Sequence substitutions in a minibinder against shikimate kinase

The target was shikimate kinase from Eubacteriales.

Target sequence: MEKELIFVTGYFGAPIKKTAEDIANKKNYDLISLDDEIKKSDGRSVIRICMIMGEHEYRNKEYELLLKLTTDIPKCDSDKKGIVIYCGDGVLHDEMSKNIIEKYSVIIAGADMTAEELWSKAKNIKDSTHAFMYFGDEETKRRSFDDLYYRQHTLYTSLNLRL

Starting binder sequence: RELSKEEYIESFKENLENLLKAMAETFEKLVEALEAEDGGEEAAEAAAKLIDLMDMLPEMFREFYKYMFLQ

In silico complex, binder last:
Amino acid sequence: MEKELIFVTGYFGAPIKKTAEDIANKKNYDLISLDDEIKKSDGRSVIRICMIMGEHEYRNKEYELLLKLTTDIPKCDSDKKGIVIYCGDGVLHDEMSKNIIEKYSVIIAGADMTAEELWSKAKNIKDSTHAFMYFGDEETKRRSFDDLYYRQHTLYTSLNLRL
Amino acid sequence: RELSKEEYIESFKENLENLLKAMAETFEKLVEALEAEDGGEEAAEAAAKLIDLMDMLPEMFREFYKYMFLQ
């Protein structure tokens, strides 16, 4: 019997982890953090991987792990009927990762939040794939954040989450 | 998902530029904090961040060498 997979991602600044935890608790499902699994395998933080190797390599690492998790659906020691996998806000920016995730249930955290609410949270994130967070004044960072928000909004509102 | 050498060089340039910008800005914050009357905690934080950023440079160039010259 195949386990149910539920993916959680969302807007930069959204409560992705909390949303995934709430779903996993409600359904009594296992919980996996994609970023945490990458850090365990690589040994570096997200910011170090992105600065040293580039964001494209981080997106490749996300894709490779997603492929592994969905091809070899985990042989966990748990009798639980499903797994919630939560991902960073950028995971759907890669087309190959998006193609994998779209085959499953996908929850978008932060869809009910304004850009201002998301920025108030995002500006405190210290370990991010988004290079614009590491330099420039707050006005320049906010402009880059707004660009990201509108790209994510377009992506998430056009996303076909159900058949 | 392998980049061409041309694509890789462009990505490396962007990554290095971003790191250098982050280092320069962090250094400016360090100097400002050192000049402030009560900036000692801010100076220590900026110095630690600058060290962490600088520590990435050798690893970046090792990865560049591997990609460009090792098969």

All structures and all effects of substitutions were computational predictions, not measurements.

1. Glu59His was predicted to leave binding essentially unchanged from the starting design, which remained the baseline. In the binder's second helix, Glu59 had formed salt bridges with target Arg44 and Arg48 and rested against Ile52. Histidine kept only the Ile52 contact, while binder Asn15 gained contacts with target Cys50 and Met51. The salt bridges therefore appeared dispensable, or at least replaceable.

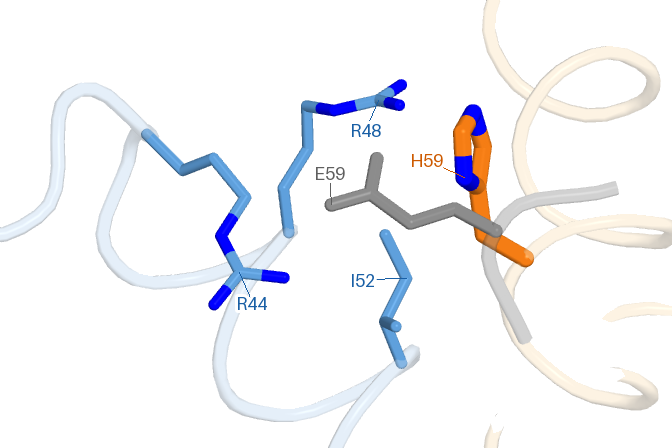
Glu59His beside target Arg44, Arg48 and Ile52, with the old side chain gray, the new one orange and target residues blue. Throughout, dashed lines are the polar contacts of just the one model drawn; the text counts only contacts that most of the models share.

2. Asn15Leu/Met60Asp was predicted to weaken binding greatly. Binder Asn15, in the first helix, had only grazed the target around Cys50 and Gly54, whereas Met60, in the second, had lain against target Ile52. The variant could not be placed reliably on the target. A carboxylate beside a hydrophobic side chain would be costly to desolvate, but neither substitution was tested alone.

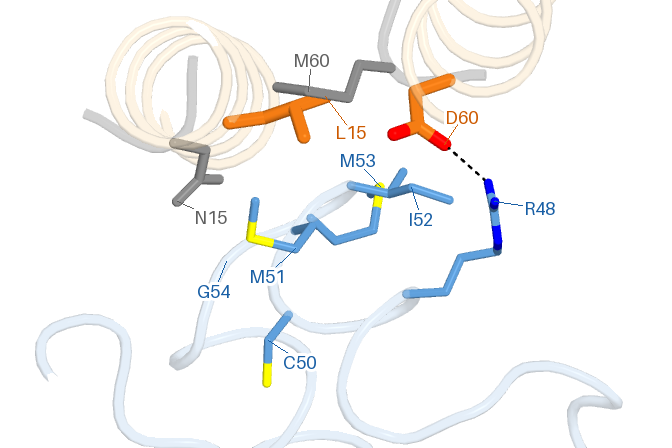
Asn15Leu/Met60Asp with target Arg48 and the stretch from Cys50 to Gly54.

3. Arg1Tyr underperformed the baseline in silico. From the binder's N-terminal loop, Arg1 had formed a salt bridge with target Asp94, hydrogen-bonded to Asn60 and lain against Tyr63 and Met96. Tyrosine reached target His56 and hydrogen-bonded to Asp94 and, through its backbone, to Asn60. These contacts apparently did not make up for losing the charge pair and the packing with Tyr63 and Met96.

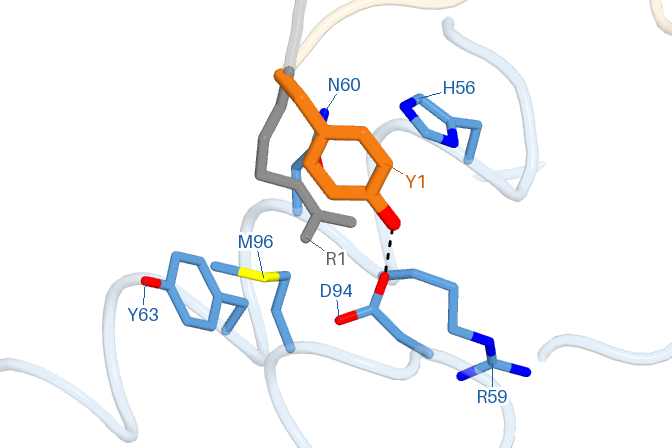
Arg1Tyr among target His56, Asn60, Tyr63, Asp94 and Met96.

4. Ala22Gln made no appreciable difference to predicted binding. Alanine in the binder's first helix had scarcely reached target Tyr134 and Phe135, and the longer glutamine lay against both. The added contact brought no evident benefit, so alanine was retained.

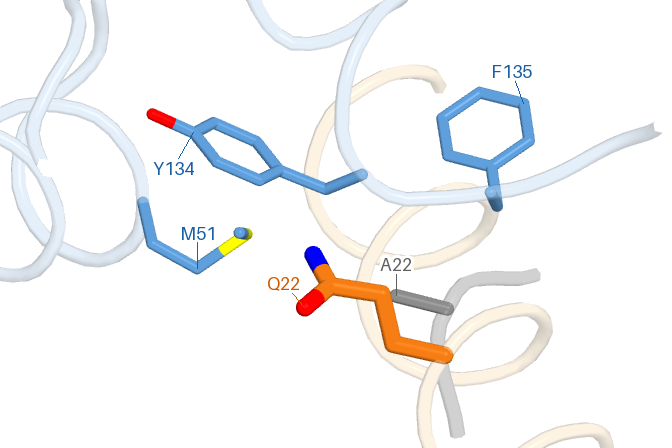
Ala22Gln near target Met51, Tyr134 and Phe135.

5. Glu59Tyr performed on a par with the baseline in silico. Like histidine, tyrosine gave up the salt bridges to target Arg44 and Arg48 but stayed against Ile52, and binder Asn15 again hydrogen-bonded to the backbone of target Cys50. Position 59 thus seemed not to require a negative charge.

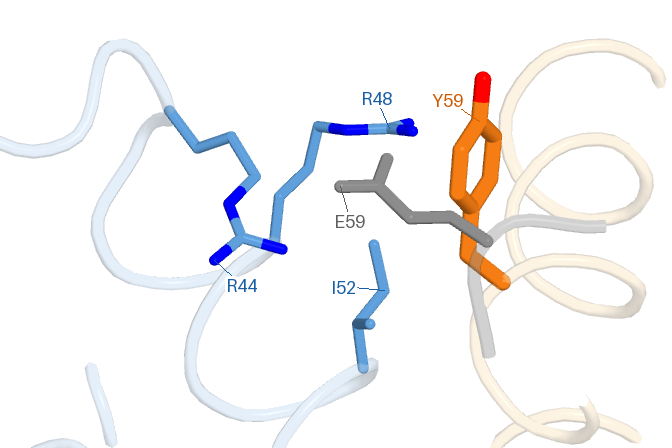
Glu59Tyr beside target Arg44, Arg48 and Ile52.

6. With Met60Leu, the binder was predicted to bind about as tightly as before. Leucine took over methionine's contact with target Ile52, consistent with a site that accepted either aliphatic side chain. The substitution was not carried forward.

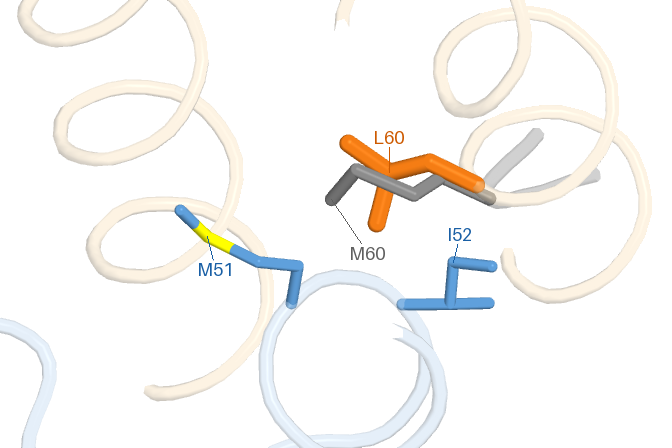
Met60Leu next to target Met51 and Ile52.

7. Ser11Gly/Glu25Gln had little effect on predicted binding. Binder position 11 made no consistent target contact with either residue. Glu25, also in the first helix, had touched target Phe135 and hydrogen-bonded to the backbone of Gly136, whereas glutamine only brushed this loop. Elsewhere, binder Asn15 and Met60 gained contacts with target Cys50 and Met51, respectively, and binder Met56 lost target Ile52.

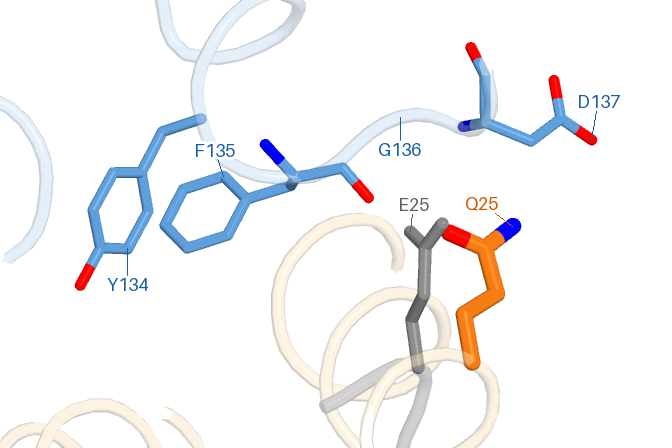
Glu25Gln alongside target Tyr134, Phe135, Gly136 and Asp137.

8. Leu19Asn/Glu25Gln roughly matched the baseline in silico. Binder position 19 lost its marginal contact with target Met51, and Gln25 again only skimmed the Phe135 loop. Binder Ala22 met target Phe135 as Lys21 left it, and binder Lys49 reached target Tyr134, so gains and losses may have balanced.

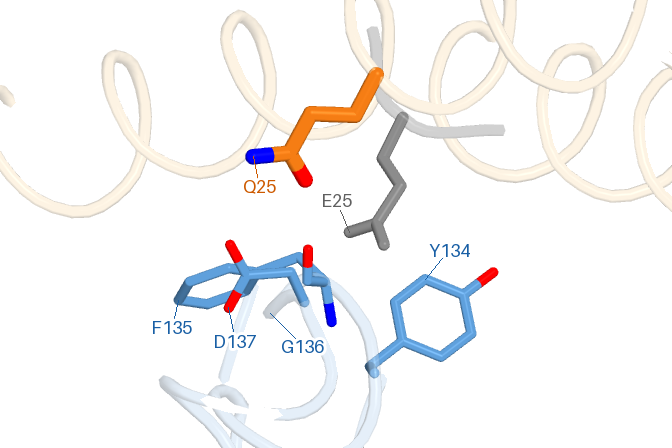
Glu25Gln with the target segment from Tyr134 to Asp137.

9. Arg1Phe was predicted to diminish binding. Phenylalanine still touched target Asn60 and hydrogen-bonded to it through the binder backbone, but the contacts with Asp94, Tyr63 and Met96 disappeared. As with tyrosine, a neutral ring seemed a poor replacement for a long cationic side chain facing an aspartate.

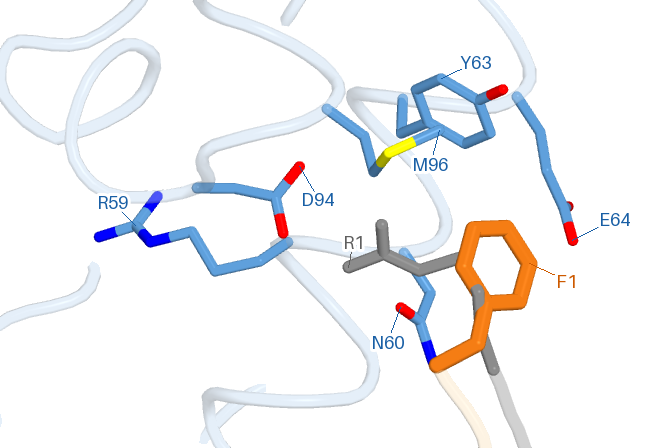
Arg1Phe among target Asn60, Tyr63, Asp94 and Met96.

10. The Arg1Ser/Glu59Tyr variant was predicted to bind far more weakly. No dependable arrangement of the complex emerged, so its contacts could not be assessed. Because Glu59Tyr alone had been neutral, the loss of binder Arg1's hold on target Asn60 and Asp94 was the likelier cause, although removing salt bridges at both positions may have compounded the effect.

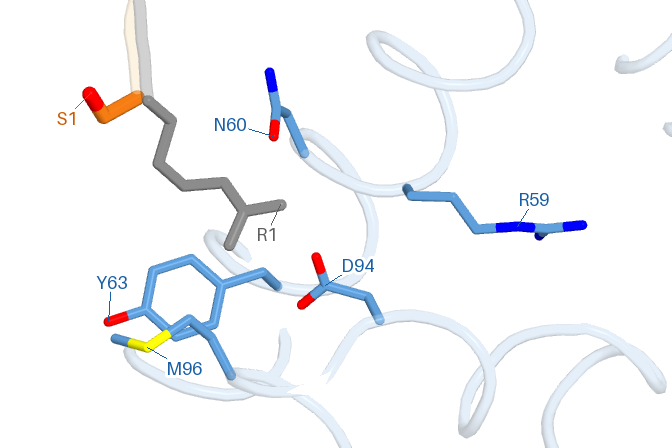
Arg1Ser, superimposed on the baseline's pose, near target Asn60, Tyr63, Asp94 and Met96.

11. Glu25Ser was predicted to strengthen binding greatly, and this variant became the baseline. Serine kept the contact with target Phe135 but lost the hydrogen bond to Gly136. Binder Asn18 gained a contact with target Ala131, while binder Lys29 came near the similarly charged target Lys141. Since neither Gln25 variant had helped, charge removal alone seemed an insufficient explanation. The shorter side chain may have let the first helix settle more comfortably against the target loop.

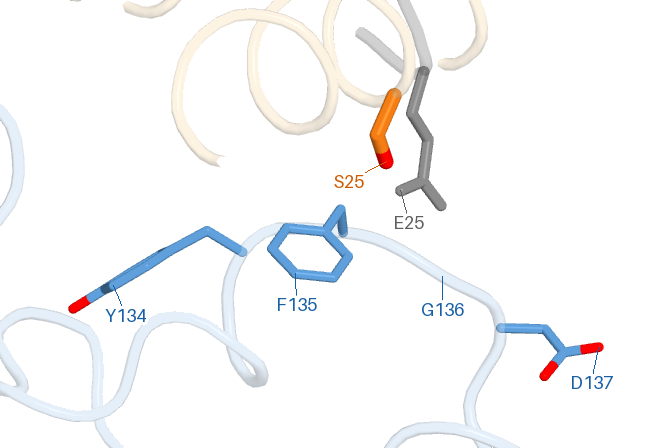
Glu25Ser alongside target Tyr134, Phe135, Gly136 and Asp137.

12. Asn15Gln/Met60Tyr underperformed the Ser25 baseline in silico. Where binder Asn15 had made only glancing contacts, glutamine lay against target Met53 and Gly54 and hydrogen-bonded to the latter's backbone. Binder Tyr60 preserved the contact with target Ile52. The contacts did not explain the decline, and it could not be assigned to either substitution.

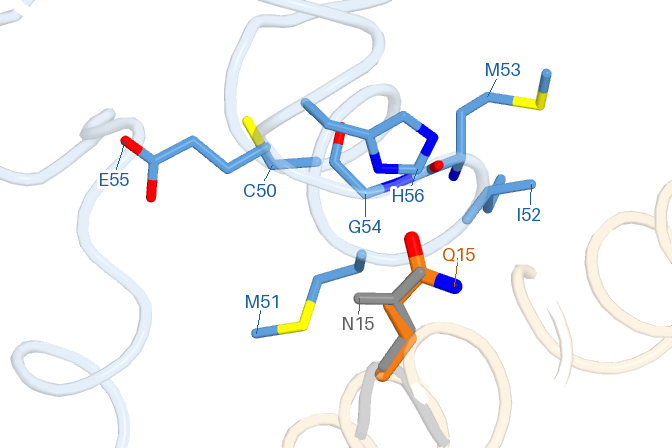
Asn15Gln beside the target stretch from Cys50 to His56.

13. For Arg1Ile/Lys21Glu, the prediction was much weaker binding. Isoleucine touched target Asp94 and made a backbone hydrogen bond to Asn60, but could not form arginine's salt bridge. In the binder's first helix, Lys21 had leaned on target Phe135, whereas glutamate found no stable partner. Binder Leu19 and Ser25 also lost target Met51 and Phe135, respectively, despite new contacts from binder Tyr8 and Asn15. Both substitutions could have contributed.

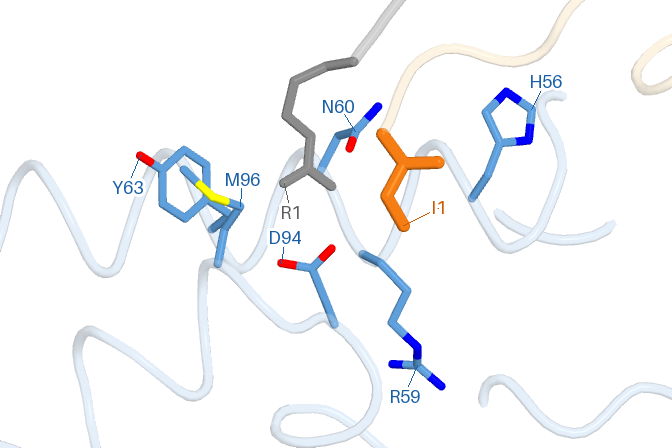
Arg1Ile among target His56, Asn60, Tyr63 and Asp94.

14. Ala44Lys/Pro58Val was predicted to weaken binding. Neither position, both in the binder's second helix, consistently touched the target before or after substitution. Binder Asp55 gained a salt bridge with target Arg48, while binder Met60 lost its contact with target Ile52. Replacing a proline could have altered the helix's shape, but the cause remained uncertain.

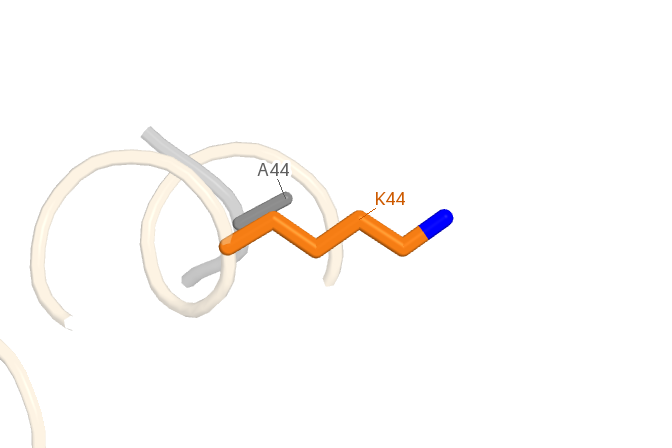
Ala44Lys, with no target residue near enough to be shown.

15. Glu63Val left predicted binding about the same and was not adopted. Both glutamate and valine, late in the binder's second helix, rested against target Met53, suggesting that this contact did not depend on charge.

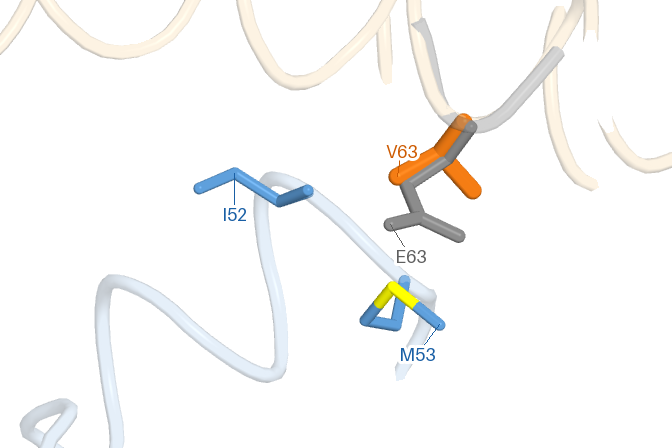
Glu63Val next to target Ile52 and Met53.

16. Met56Val/Glu63Val was predicted to diminish binding sharply. Met56, in the binder's second helix, had spanned target Arg48, Met51 and Ile52, but valine reached only the last two. Binder Val63 still met target Met53, while binder Leu19, Ala22 and Ser25 lost target Met51, Tyr134 and Phe135, respectively. As Glu63Val alone had been neutral, Met56Val was probably responsible, perhaps because a short, branched side chain changed how both helices sat on the target.

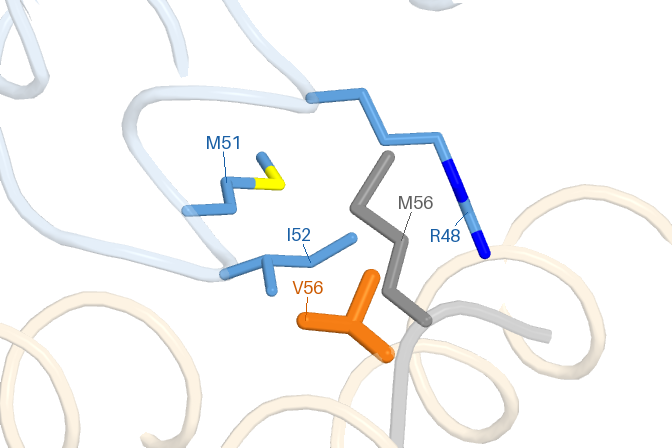
Met56Val facing target Arg48, Met51 and Ile52.

17. Ala44Lys/Lys49Phe was predicted to boost binding, and both substitutions were kept. Binder position 44 again had no regular target contact. Lys49, also in the second helix, had lacked one in the baseline, but phenylalanine nestled against target Ile47 and Tyr134, a nonpolar surface suited to an aromatic ring. This packing was a plausible source of the gain, although neither substitution was tested alone.

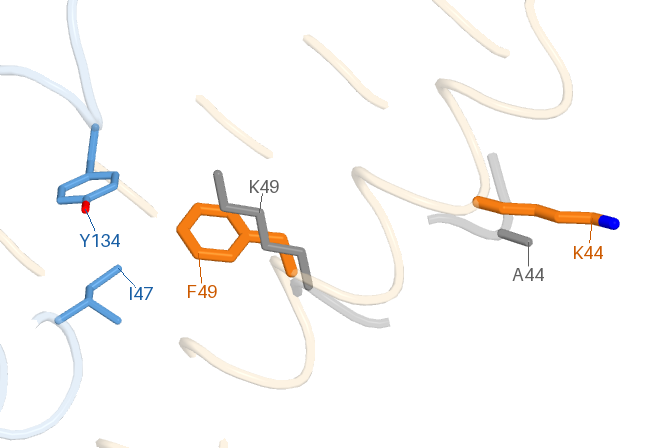
Ala44Lys/Lys49Phe with target Ile47 and Tyr134.

The best design overall, Glu25Ser/Ala44Lys/Lys49Phe, had a confidently modelled interface and was predicted to bind far more tightly than the starting design.

Final binder sequence: RELSKEEYIESFKENLENLLKAMASTFEKLVEALEAEDGGEEAKEAAAFLIDLMDMLPEMFREFYKYMFLQ

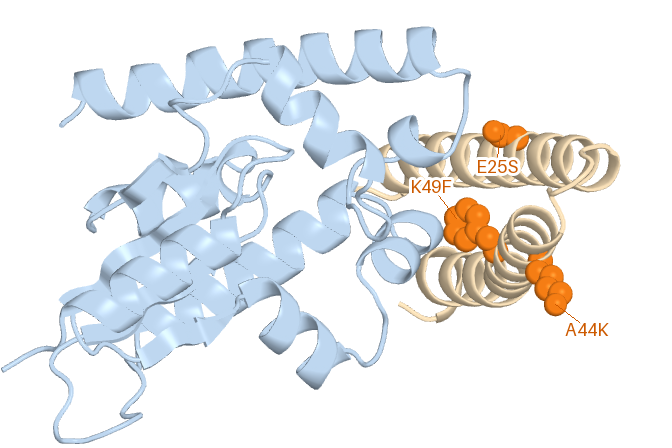
The final complex, with the target pale blue, the binder pale orange and side chains that differ from the start shown as orange spheres.

Taken together, the predictions favored a binder that engaged three parts of the target. At target Asn60 and Asp94, they favored arginine at binder position 1, which combined reach, hydrogen bonding and positive charge. Along the target helix bearing Met51 and Ile52, they favored a long, flexible methionine at binder position 56 and accepted methionine or leucine at 60. Around target Tyr134 and Phe135, where binder Asn18, Lys21 and Ala22 also rested, they favored a small serine at 25 and, in company with Lys44, a phenylalanine at 49 that bridged to target Ile47.

Binder positions 59 and 63 tolerated the single substitutions tried, and extra contact from glutamine at 22 offered no advantage. The predictions disfavored neutral replacements for Arg1 and, probably, shortening Met56. On the less certain evidence of paired substitutions, they also argued against aspartate or tyrosine at 60, leucine or glutamine at 15, glutamate at 21 and valine at 58.